The target is an archaeal transcriptional regulator of the Lrp/AsnC family.

Target sequence: MASLETQGTEQAFNKYYKDKIVTAIVGIETDVNRVEAVARSVVGHSYVEDTFIVTGDFDIILKVRFPEFWTLQEFLVDELSKVPGVRSIKTMMVLTTMKDQGKIMME

Starting nanobody, numbered sequentially along the chain: QVQLVESGGGLVQAGGSLRLSCAASGSISSIVVWGWYRQAPGKQRELVAAINWYDREKYADSVKGRFTISRDNAKNTVYLQMNSLKPGDTAVYYCNLLALEDKLLPLYWGQGTQVTVSS

This is the structural model for those sequences.
């Protein structure tokens, strides 16, 4: 099923997402004893800006930035999903960046 | 849950054509990218074609000019028209999609459909 408000929602959707950088937060659960190996597999990727090994429900948190959604899709398909020890991936869309790398963005 | 079902695969002689379809069903929000991937025995899965929600297309170099991706939003369906098929196009073809659901970006896969190109 497509969006419920096709024309109006599509126009708003395009304004927000079309030709915009895609910023996302990716939560990764890993197998026991695979956390560092998984993190090392992704830290070198040019679109991965930050990688954190964390406590809590995820083992690794990434901040990623891609020029388009299909570049994010390719990262998920060709890179992340193939890493041994990845059990689950949750990708959270960033709607607004208020501050990044110590810089206030406010847009 | 979103389910993807591919159809249109089969056996075809070199130089022939096939049209693959992939229909999405279930609770579908906004689809931001459709993709077609393929995997031949002993090879890694590779992108064949992708189309985003405003109809920009991209293709693997090996299929440019021969394959065309398209979509029908009313039917939640993506297509792959494959012309001038070569034996090297033999593979299992998978569709996938990246959706935007409640600010999450889930990735869904189909089960795959076999395409075999005989000489």
């Amino acid at each position: 099923m497509a969006s419920l408000e096709t024309q109006g929602t599509e126009q708003a959707f395009n304004k927000y997402y079309k030709d915009k950088i895609v910023t996302a937060i990716v939560g990764i659960e890993t197998d026991v004893n695979r956390v560092e190996a998984v993190a090392r597999s992704v830290v070198g990727h040019s679109y991965v800006e930050d990688t954190f090994i964390v406590t809590g429900d995820f083992d690794i948190i990434l901040k990623v930035r891609f020029p388009e959604f299909w570049t994010l899709q390719e990262f998920l398909v060709d890179e992340l999903s193939k890493v041994p020890g990845v059990r689950s991936i949750k990708t959270m869309m960033v709607l607004t960046t208020m501050k990044d790398q110590g810089k206030i963005m406010m847009e | 849950q979103v389910q993807l079902v591919e159809s249109g695969g089969g056996l075809v002689q070199a130089g022939g054509s096939l049209r693959l379809s992939c229909a999405a069903s279930g609770s579908i929000s906004s689809i931001v990218v459709w993709g077609w991937y393929r995997q031949a025995p002993g090879k890694q899965r590779e992108l064949v074609a992708a189309i985003n929600w405003y109809d920009r297309e991209k293709y693997a170099d090996s299929v440019k000019g021969r394959f065309t991706i398209s979509r029908d939003n009313a039917k939640n369906t993506v297509y792959l028209q494959m012309n001038s098929l070569k034996p090297g196009d033999t593979a299992v073809y998978y569709c996938n999609l990246l959706a935007l659901e409640d600010k999450l970006l889930p990735l869904y896969w189909g089960q795959g459909t076999q395409v075999t190109v005989s000489s």

All structures and effects on binding described here are computed rather than measured.

Consider first Trp53→Phe in the binder's CDR2, which is predicted to leave binding about the same. The smaller ring cannot keep tryptophan's hydrogen bond to target Asn14, but it still touches that residue and the target's Phe13, Tyr17, Lys18 and Phe69, which may suffice in this pose. The starting design remains the template.

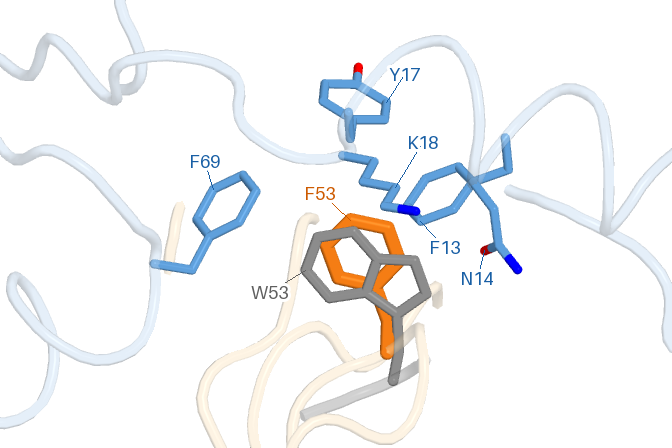
Trp53→Phe beside target Phe13, Asn14, Tyr17, Lys18 and Phe69, with the old side chain gray, the new one orange and target residues blue. These views use one predicted model apiece and draw its polar contacts as dashes; the text goes by what most predictions agree on, which may be fewer bonds.

For Leu105→Ile in CDR3, the predicted consequence is a gain in binding. Isoleucine keeps the backbone hydrogen bond to target Thr91 and the contact with Met93, while exchanging target Phe69 for Phe13. The pose shifts, and framework Arg45 gains hydrogen bonds to target Ser81 and Lys82, although other bonds are lost. Branching near the backbone may suit pairing with the target's strand. This design becomes the template.

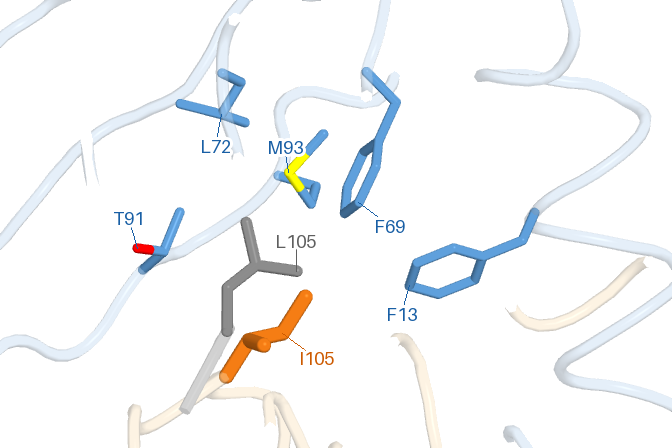
Leu105→Ile with target Phe13, Phe69, Thr91 and Met93.

The binder is next altered by Leu107→Phe in CDR3, and its modelled grip loosens greatly. Leucine lies against target Val77 and Ile89, forming a backbone hydrogen bond with the latter. The variant cannot be placed reliably, perhaps because a rigid ring is too bulky here. The template is kept.

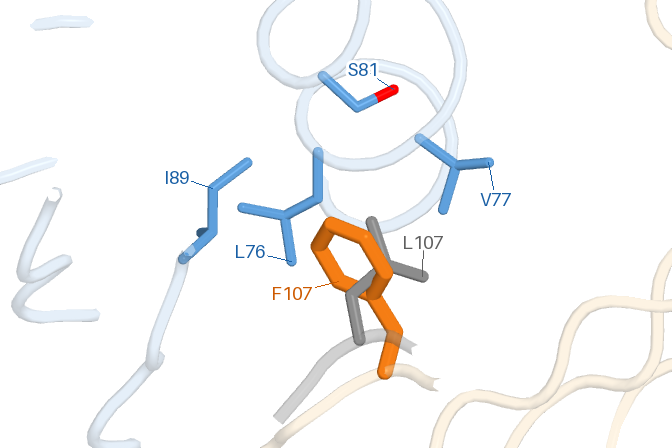
Leu107→Phe near target Val77 and Ile89.

With Glu57→Ile and Lys58→Gln in CDR2, predicted engagement of the target strengthens. Position 57 makes no stable contact before or after. Glutamine stays against target Trp70 but forfeits lysine's salt bridge to Glu74, while framework Leu47 reaches Trp70 and the binder's Val33 and Asn52 leave it. These contacts do not explain the gain, and neither replacement can be credited alone. Both enter the template.

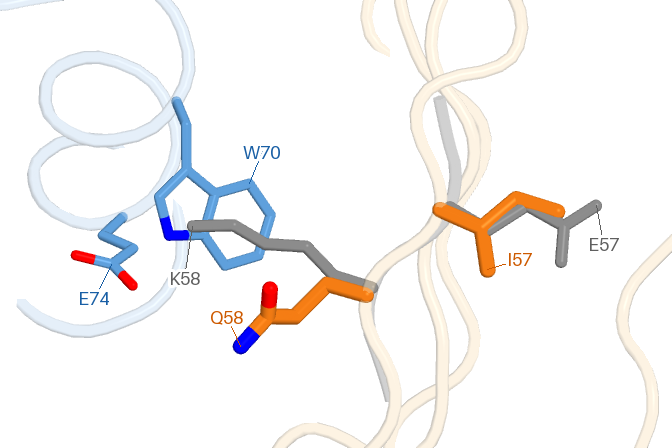
Glu57→Ile and Lys58→Gln with target Trp70 and Glu74.

The prediction for Leu98→Lys with Leu100→Trp, both in CDR3, is severely impaired binding. In the template, Leu98 meets target Gln73 and Leu100 only grazes Thr9 and Phe13. The variant has no dependable placement. A partly buried charge or an oversized ring could be responsible, and neither replacement is kept.

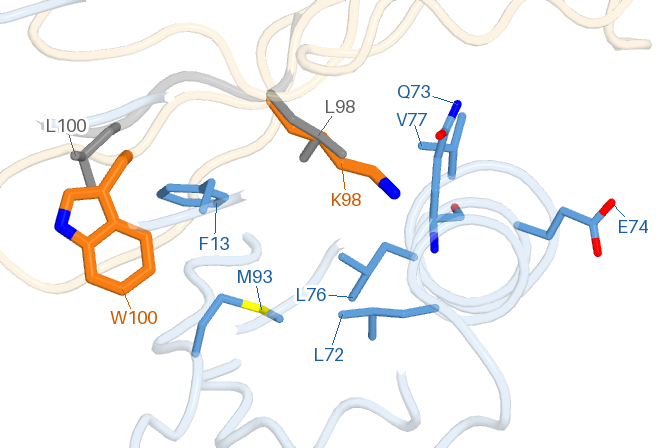
Leu98→Lys and Leu100→Trp, laid onto the template's pose, near target Phe13 and Gln73.

Consider Arg56→Ser in CDR2, which is expected to make little difference to binding. The salt bridge to target Glu68 disappears, but serine touches and hydrogen-bonds to target Trp70, and the binder's Val33 and Asn52 return to that ring as Leu47 leaves. The exchanges appear to balance, and the template retains arginine.

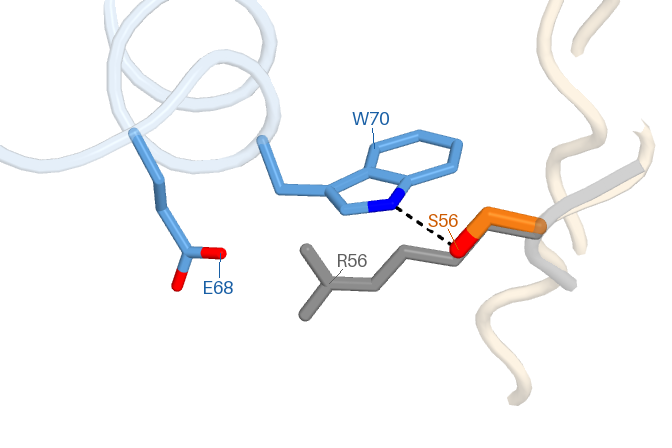
Arg56→Ser with target Glu68 and Trp70.

For Trp53→Phe on the present template, the computed consequence is a large loss of binding. Phenylalanine still meets target Glu10, Phe13 and Asn14, but loses Tyr17, Lys18, Phe69 and the hydrogen bond to Asn14. Unlike in the starting design, the smaller ring apparently cannot span the site. Tryptophan stays.

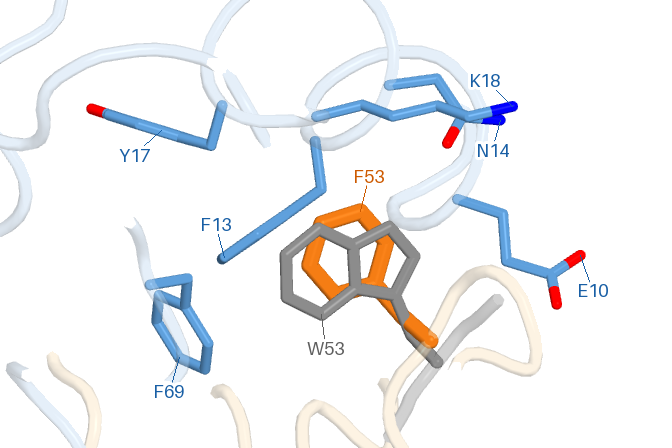
Trp53→Phe with target Glu10, Phe13, Asn14, Tyr17, Lys18 and Phe69.

The binder is then altered by Ala50→Ile and Tyr54→Val in CDR2, and its predicted hold weakens sharply. Isoleucine touches target Trp70 as alanine does, whereas valine loses tyrosine's contact with target Lys18, and CDR1 rearranges its contacts. Crowding at position 50 and lost reach at 54 are both plausible causes. The template is unchanged.

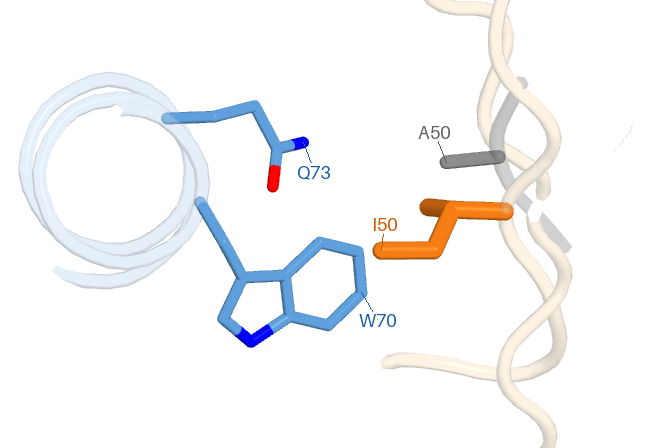
Ala50→Ile beside target Trp70 and Gln73.

With Lys103→Gly and Leu104→Trp in CDR3, modelled engagement increases. Position 103 only brushes the target in either form. Tryptophan keeps leucine's contacts with target Lys90 and Met92 and adds Phe58 and Thr91. Its broad ring plausibly covers more of this surface, although glycine's flexibility may also contribute. The pair is carried into the template.

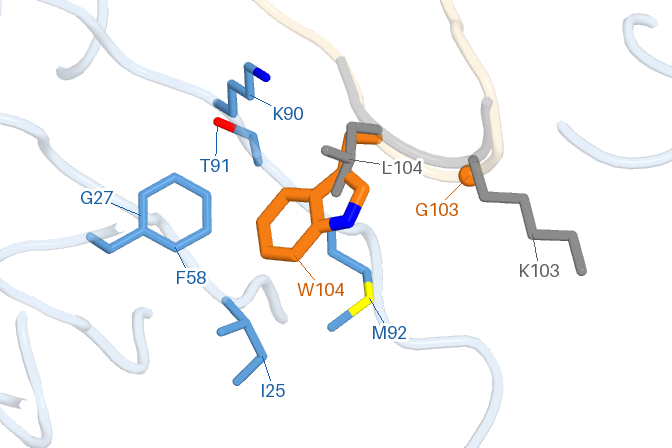
Lys103→Gly and Leu104→Trp with target Phe58, Lys90, Thr91 and Met92.

The prediction for Ser29→Phe in CDR1, together with Trp53→Phe, is much poorer binding, with no trustworthy arrangement of the complex. Ser29 scarcely reaches target Thr6, whereas Trp53 is extensively engaged. Loss of the tryptophan may be enough to explain the result, although this design does not separate the replacements. Neither is adopted.

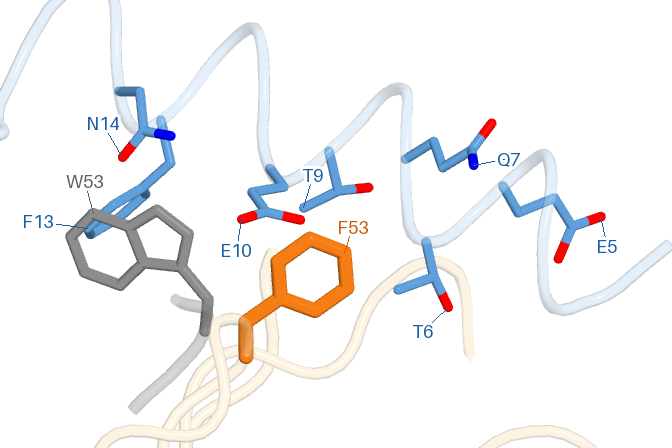
Trp53→Phe near target Glu10, Phe13 and Asn14.

Consider Trp53→Ile with Tyr54→Asn, which is predicted to weaken binding greatly. The pair removes the CDR2 rings that meet target Lys18 and, through Trp53, the aromatic patch of Phe13, Tyr17 and Phe69. The variant's position is uncertain, and the smaller side chains probably cannot cover that surface. The template stands.

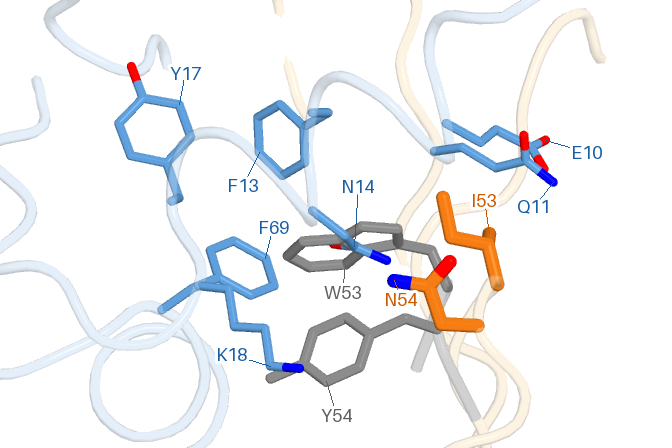
Trp53→Ile and Tyr54→Asn near target Phe13, Tyr17, Lys18 and Phe69.

For Val33→Leu in CDR1 with Trp104→Leu, the expected consequence is a steep fall in binding. Position 33 still meets target Gln73, but Leu104 keeps only Met92, giving up target Phe58, Lys90 and Thr91. This supports a role for the large ring, though the replacement at 33 may share responsibility. Both are discarded.

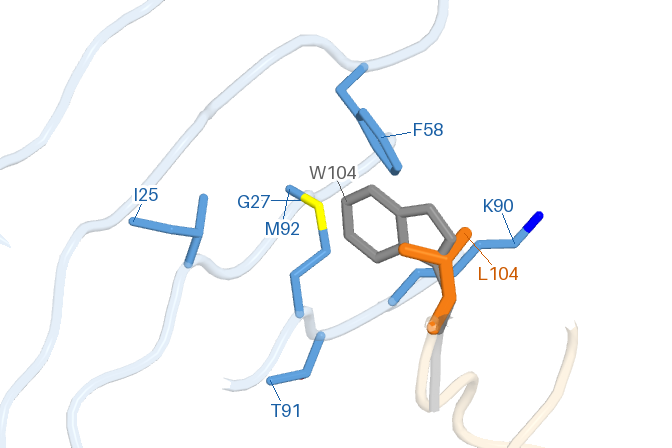
Trp104→Leu with target Phe58, Lys90, Thr91 and Met92.

The binder is altered by Trp53→Phe alone, now alongside Gly103 and Trp104, and its computed grip slackens drastically. Without the indole that spans the target's aromatic patch and hydrogen-bonds to Asn14, no reliable complex emerges. The CDR3 changes evidently do not compensate, and the template keeps Trp53.

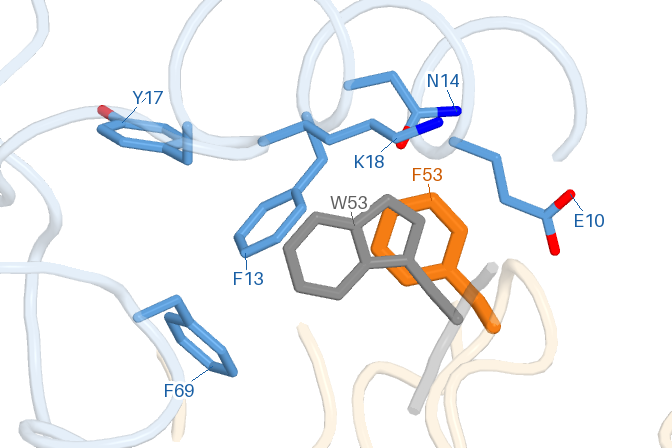
Trp53→Phe near target Phe13, Asn14, Tyr17, Lys18 and Phe69.

With Ser29→Phe and the CDR3 replacement Glu101→Arg, predicted engagement declines. Phe29 forms a hydrogen bond involving the backbone with target Thr6, which serine only skims, and position 101 has no lasting contact in either form. The binder's Trp53 loses target Lys18, which may contribute, but the contacts give no clear cause. The template is retained.

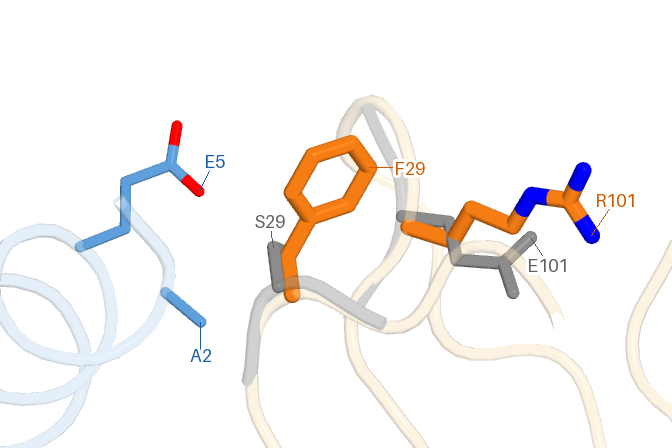
Ser29→Phe and Glu101→Arg, shown with target Ala2 and Glu5.

The prediction for Ser29→Phe with Ala99→Gln in CDR3 is heavily impaired binding, and the variant cannot be positioned with confidence. Ser29 hardly meets the target and Ala99 has no regular contact, so lost contacts offer little explanation. Either larger side chain might disturb its loop. Neither is carried forward.

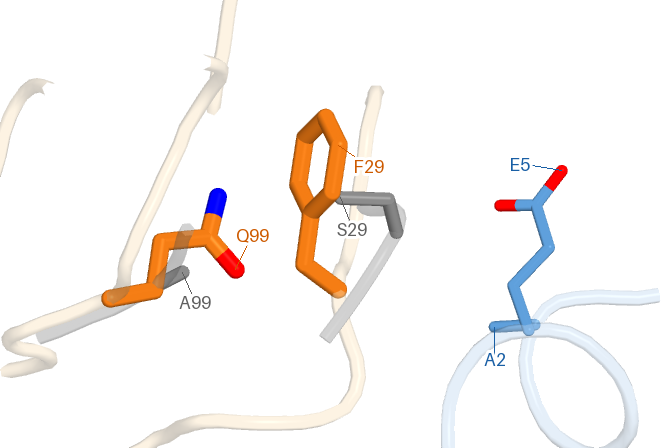
Ser29→Phe and Ala99→Gln, laid onto the template's pose, with target Ala2 and Glu5.

Consider Gln58→Ala with Ile105→Leu, which is expected to reduce binding substantially. Alanine still touches target Trp70, and leucine keeps target Thr91 and Met93 but loses Phe13. The pose shifts, and the binder's Arg45 loses its hydrogen bonds to target Ser81 and Lys82. This reverses changes seen when isoleucine was introduced, implicating position 105 without clearing Ala58. The template is unchanged.

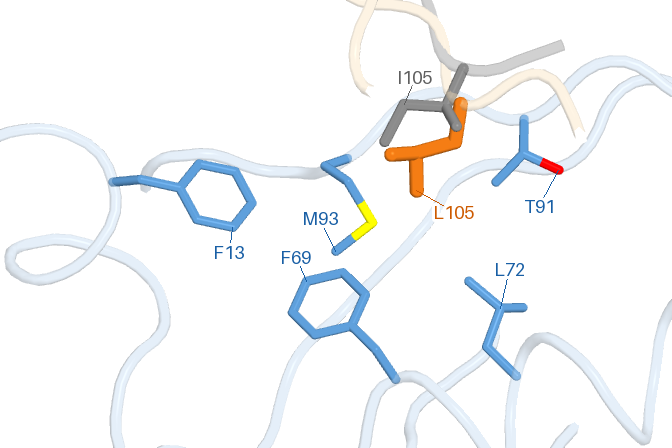
Ile105→Leu with target Phe13, Phe69, Thr91 and Met93.

The best design overall therefore carries Glu57→Ile, Lys58→Gln, Lys103→Gly, Leu104→Trp and Leu105→Ile. It is predicted to bind far better than the starting nanobody, with a confidently modelled interface.

Final sequence: QVQLVESGGGLVQAGGSLRLSCAASGSISSIVVWGWYRQAPGKQRELVAAINWYDRIQYADSVKGRFTISRDNAKNTVYLQMNSLKPGDTAVYYCNLLALEDGWIPLYWGQGTQVTVSS

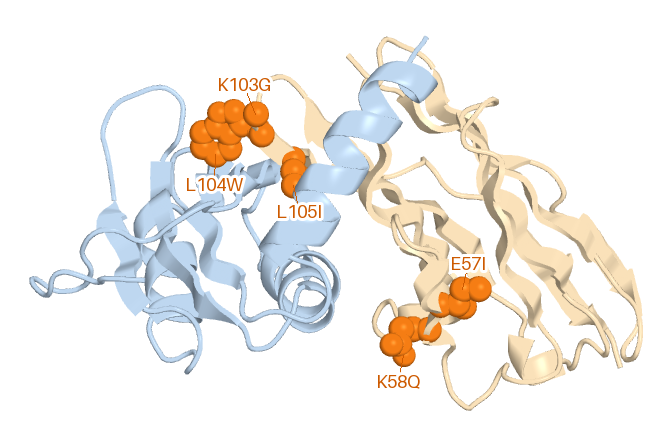
The final complex, with the target pale blue, the binder pale orange and side chains that differ from the start as orange spheres.

For this target, the predictions favor tryptophan at binder position 53, covering target Phe13, Tyr17 and Phe69 and hydrogen-bonding to Asn14, with binder Tyr54 alongside at target Lys18. In CDR3 they favor a broad aromatic at 104, accompanied by Gly103, over target Phe58 and Met92. They also favor isoleucine at 105 and leucine at 107, whose backbones pair with target Thr91 and Ile89. Around target Trp70, the preferred binder has a small Ala50 and the Ile57–Gln58 pair, and salt bridges there appear dispensable. The framework completes the interface, with Tyr37 and Trp109 against target Val77 and Arg45 bonded to target Ser81 and Lys82.

The clearest replacements to avoid are a smaller ring at 53, tolerated only in the starting design, and phenylalanine at 107. Designs with Phe29, with Lys98 and Trp100, or with smaller side chains at 54 or 104 are also disfavored, although that evidence comes from paired replacements.